Student: A tryptophan sits on a helix in the binding site of this target, the TrpR-like protein YerC/YecD from the Parcubacteria group. What does a 74-residue minibinder need to fit around it?

Target: MSKIKPYEIDSKEKKEIINDMFEVIECLKTKQEIIDFLLGLFTASEALMMARRIQIAKLILNKKSYSDIREKVGASSHTIQRVEQWLYNNEGKNVTWLKKCLVGEDKKEKSSRRYRYSTSSLDKYAHHRFIKDLFGL

Starting binder: SPEAEKARRKAIRIELQSLFREVGQDHQKRLEKEVAEAKAKGSSQKKIDDLERAIRLIDLMLFLVSQKLDDMYQ

Tutor: The binder presents two helices, and the second meets that tryptophan, Trp86. The structures, and every verdict on whether an edit helps, hurts or leaves binding alone, are computed rather than measured.

Student: What does S66D do, in the second helix?

Tutor: It ranks level with the parent, the best design so far. A hydrogen bond to the target's Arg82 becomes a salt bridge, with no evident advantage, so serine stays.

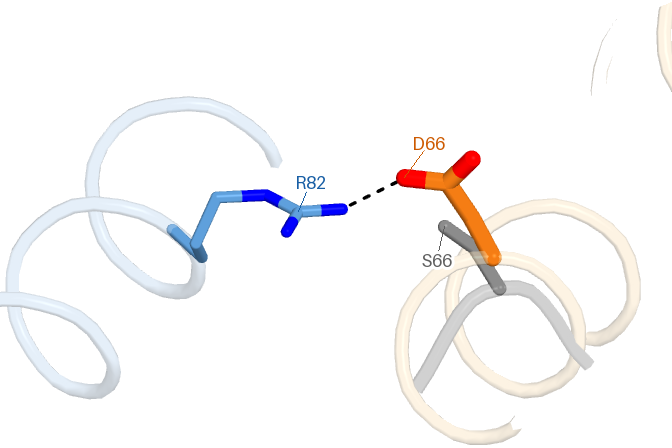
S66D beside target Arg82, with the old side chain gray, the new one orange and target residues blue. Dashes in these pictures mark polar contacts in a single prediction; the text goes by what most predictions agree on, which may be fewer bonds.

Student: And V23W, in the first helix?

Tutor: That is a large predicted loss. Valine nestles among the target's Lys15, Ile18, Asn19 and Phe22. The variant cannot be placed reliably, perhaps because tryptophan is too bulky there.

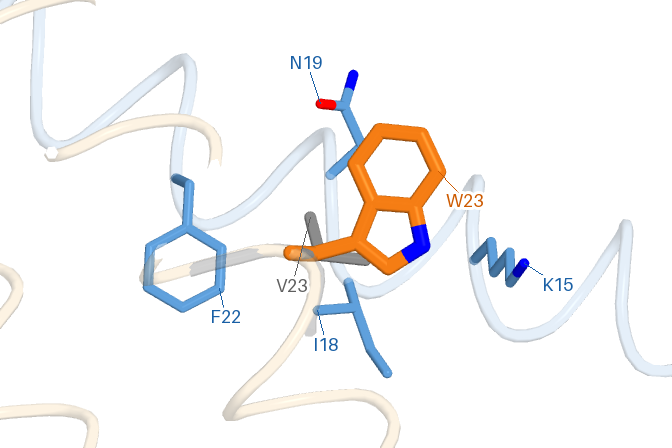
V23W with target Lys15, Ile18, Asn19 and Phe22.

Student: How about G24L+H27Y+L60Y?

Tutor: It ranks far lower, with no trustworthy docking. In the parent, Gly24 grazes target Phe22, His27 hydrogen-bonds to target Asn19 and Glu26, and Leu60 leans on target Trp86. Any of the larger replacements might crowd the interface.

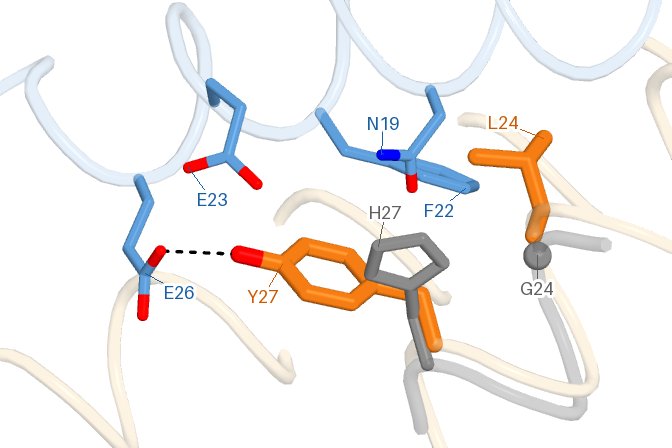
H27Y and G24L with target Asn19, Phe22, Glu23 and Glu26.

Student: What about V65I, in the second helix?

Tutor: The ranking holds steady, and the parent stays. Isoleucine reaches the target's Met21, which valine misses, but binder Met61 loses touch with target Phe22.

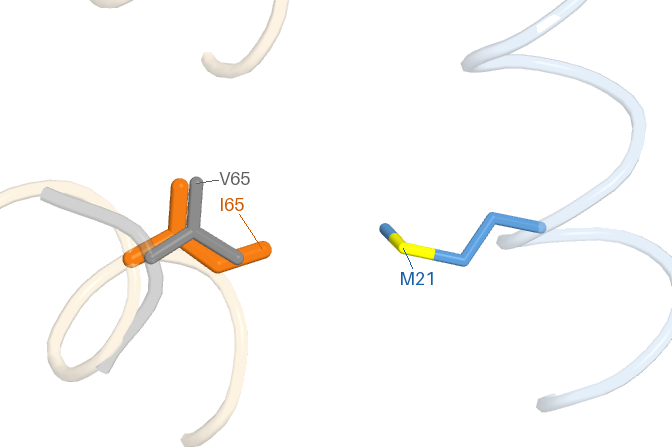
V65I beside target Met21.

Student: And E15N+D59M+L60D?

Tutor: A large predicted loss, leaving the binding mode uncertain. It removes Glu15's salt bridge to target Lys14 and Asp59's hydrogen bonds to target Trp86, Asn90 and Asn94. It also puts a charge where Leu60 meets that tryptophan, which is plausibly costly but not isolated here.

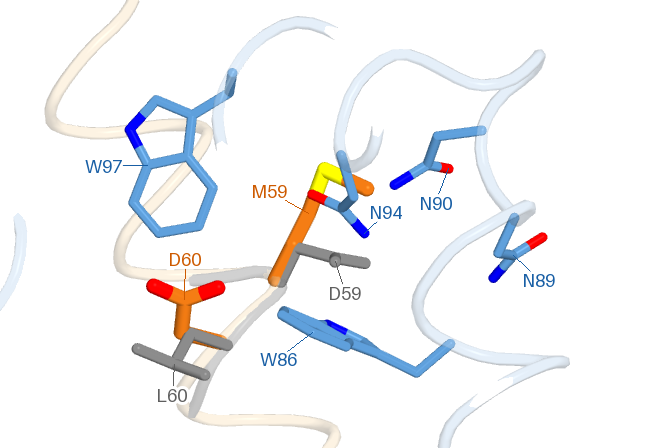
D59M and L60D laid onto the parent's pose, near target Trp86, Asn90, Asn94 and Trp97.

Student: What happens with L19Y+V23M+G24I?

Tutor: This ranks far lower and finds no dependable placement. The original first-helix residues lie along the target from Lys14 to Phe22. As with V23W, the likely trouble is extra bulk in a close fit.

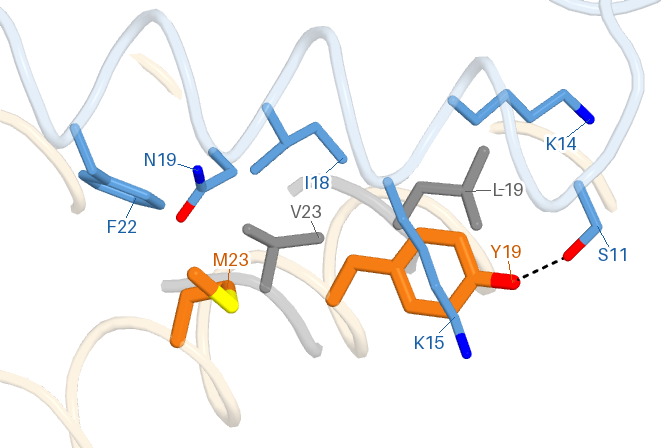
L19Y and V23M with target Lys14, Lys15, Ile18 and Phe22.

Student: How does E15Y+D50S+A54Y fare?

Tutor: It ties with the parent and is dropped. Tyr15 trades the salt bridge with target Lys14 for packing, and Ser50 gives up a faint contact with target Lys29. Where alanine simply rests on target Glu26, Tyr54 adds hydrogen bonds to the backbone there and at Leu28. These effects may cancel.

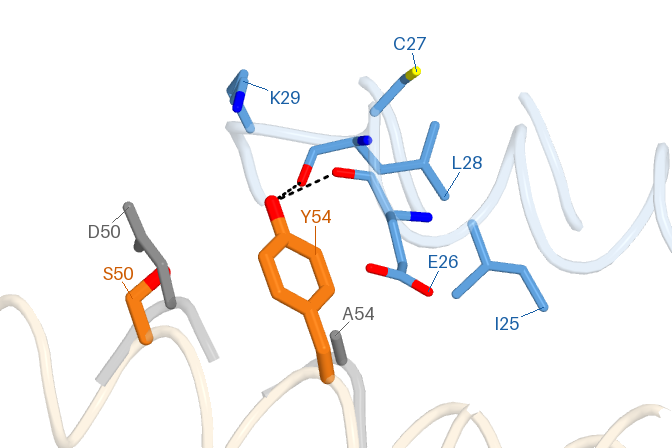
A54Y and D50S with target Glu26, Leu28 and Lys29.

Student: And D59S+V65I+K68L, all in the second helix?

Tutor: It ranks higher and becomes the parent. Leu68 gives up lysine's salt bridge to target Glu46 but stays against it, also reaching the target's Phe42, Met49 and Met50. That largely greasy patch plausibly prefers leucine. Ile65 meets target Met21, while Ser59 only brushes target Trp86 and Asn90, where aspartate made hydrogen bonds. This round cannot apportion the credit.

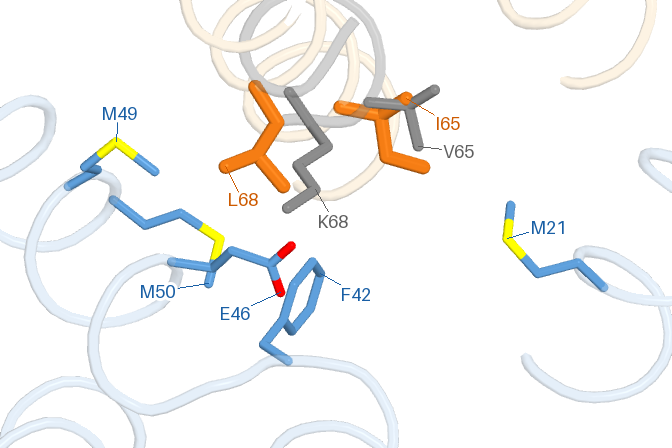
K68L and V65I with target Met21, Phe42, Glu46, Met49 and Met50.

Student: What comes of H27V+L31Y+S66E?

Tutor: A predicted loss. Val27 lacks histidine's hydrogen bonds to the target's Asn19 and Glu26. Tyr31 meets that glutamate as leucine does, and Glu66 forms a salt bridge with target Arg82. Since a similar bridge was neutral in S66D, losing histidine is the likeliest cause.

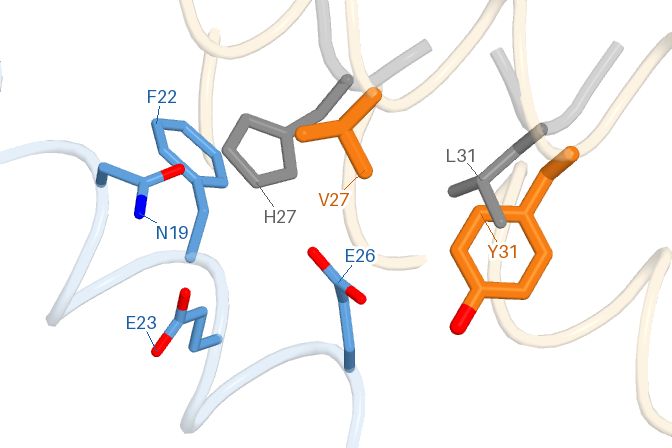
H27V and L31Y with target Asn19, Phe22, Glu23 and Glu26.

Student: And Q28I, in the first helix?

Tutor: No real change, so it is not kept. Glutamine has no lasting target contact and isoleucine only skims target Asn94, suggesting a peripheral position.

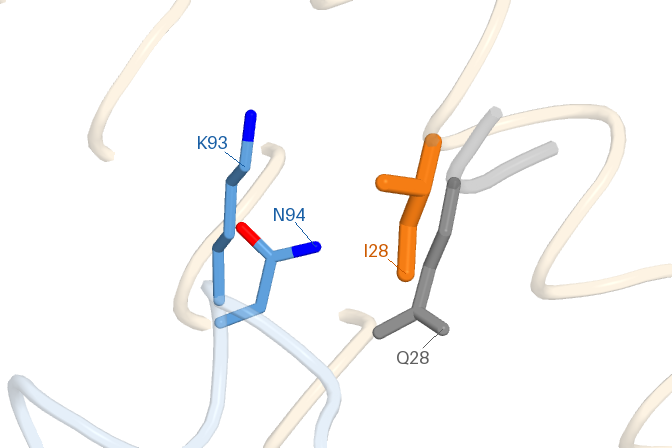
Q28I near target Lys93 and Asn94.

Student: What about R53H, in the binder's second helix?

Tutor: It ranks about the same, and arginine stays. A hydrogen bond to the target's loop backbone moves from Lys29 to Leu28, apparently an even trade.

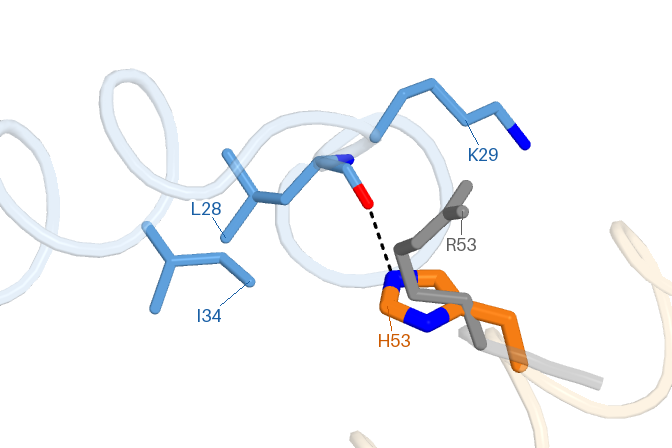
R53H with target Leu28, Lys29 and Ile34.

Student: What does the reversal I65V do?

Tutor: It leaves the ranking essentially unchanged. The contact with target Met21 goes, and binder Met61 regains target Phe22. Ile65 stays, but the earlier predicted gain probably comes from D59S, K68L or both.

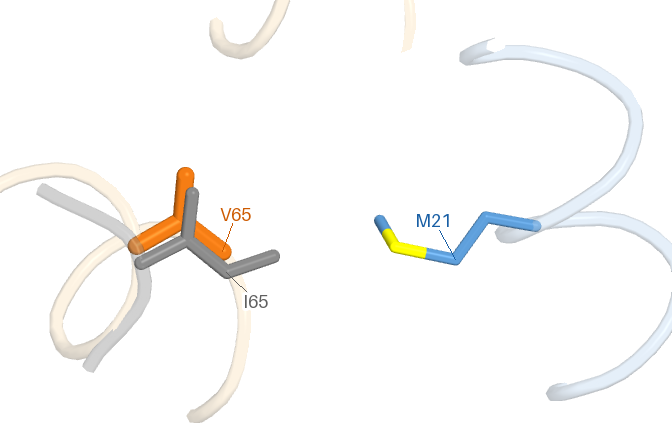
I65V beside target Met21.

Student: And L60P?

Tutor: That ranks lower. Proline keeps little of leucine's contact with target Trp86, and binder Gln67 loses its hydrogen bond to the target's Arg53. Lacking a backbone amide hydrogen, proline may also distort the second helix.

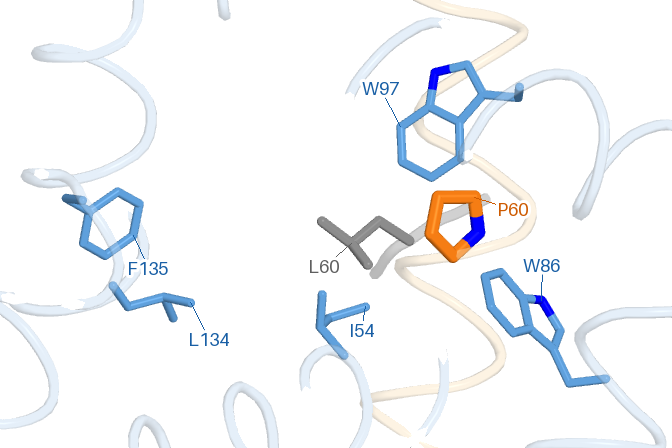
L60P with target Ile54, Trp86 and Trp97.

Student: How does F20N+Q25K+L57V do?

Tutor: The result is a predicted loss. Asn20 retains target Phe22 but loses phenylalanine's contacts with Ile18 and Met21. Val57 hardly reaches target Ile25, whereas leucine covers it along with Leu28 and Ile34. Lys25 drops only a glancing contact with target Glu91, so reduced hydrophobic packing seems the better explanation.

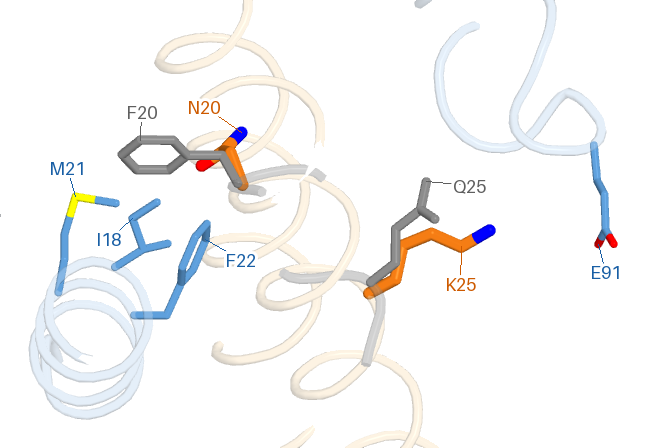
F20N and Q25K with target Ile18, Met21, Phe22 and Glu91.

Student: What about E15D?

Tutor: It comes out even and is not adopted. The shorter acid still forms the first helix's salt bridge to target Lys14, so length seems to matter little.

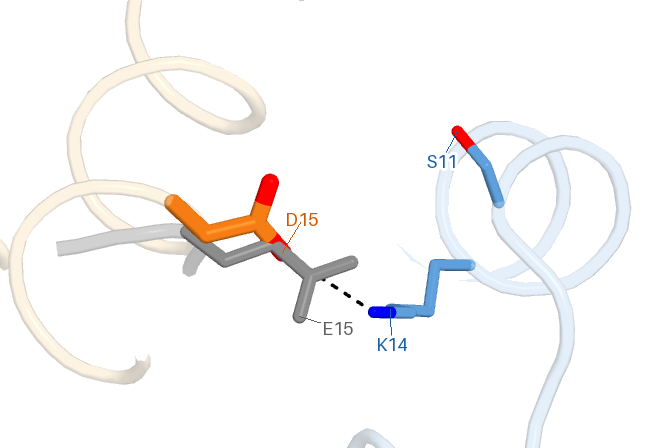
E15D near target Ser11 and Lys14.

Student: And R56F, in the second helix?

Tutor: A predicted gain, and it is carried forward. Arginine rests against the target's Trp97 alone, while phenylalanine also meets Trp86, Asn94, Leu98 and Cys101. An uncharged aromatic ring probably suits this mostly nonpolar pocket better, and here the credit belongs to a single edit.

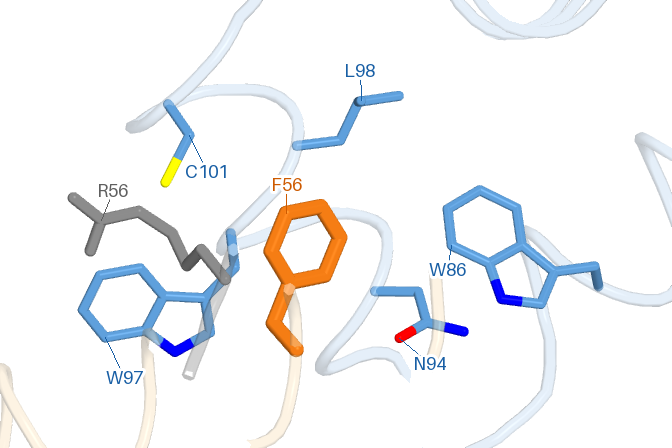
R56F with target Trp86, Asn94, Trp97, Leu98 and Cys101.

Student: Which design is best overall?

Tutor: The one carrying R56F+D59S+V65I+K68L. It ranks far higher than the start, with a confidently predicted interface.

Final binder: SPEAEKARRKAIRIELQSLFREVGQDHQKRLEKEVAEAKAKGSSQKKIDDLERAIFLISLMLFLISQLLDDMYQ

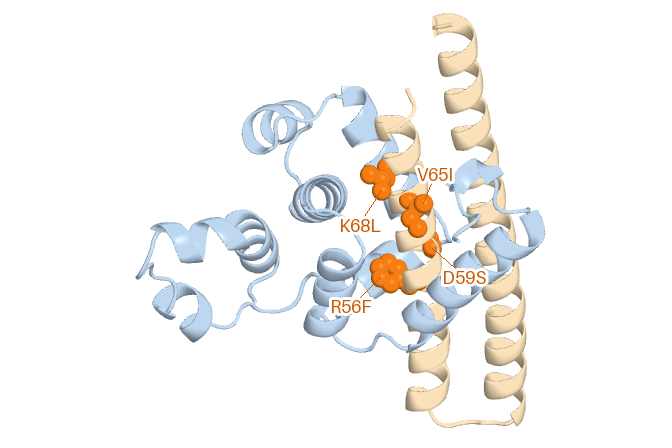
The whole final complex, with the target pale blue, the binder pale orange and side chains that differ from the start as orange spheres.

Student: So what does this target want from a binder?

Tutor: The predictions favor a hydrophobic face on the second helix. Best supported is phenylalanine at 56, by the target's Trp86 and Trp97. Leucine at 68, against the target's Phe42, Met49 and Met50, is favored together with serine at 59. Binder Leu57, Leu60, Met61, Phe63 and Leu64 fill out that face, though Met61, Phe63 and Leu64 are never varied.

On the first helix, they favor keeping aromatic Phe20, compact Val23 and hydrogen-bonding His27 around the target's Phe22, although the evidence for 20 and 27 comes from combined edits. Binder positions 15, 28, 53, 65 and 66 each tolerate some substitution.

The predictions argue against bulk at or around 23, proline or probably a charge at 60, and shrinking the hydrophobic side chains at 20 and 57 together. An added salt bridge or hydrogen bond does not by itself promise a predicted gain.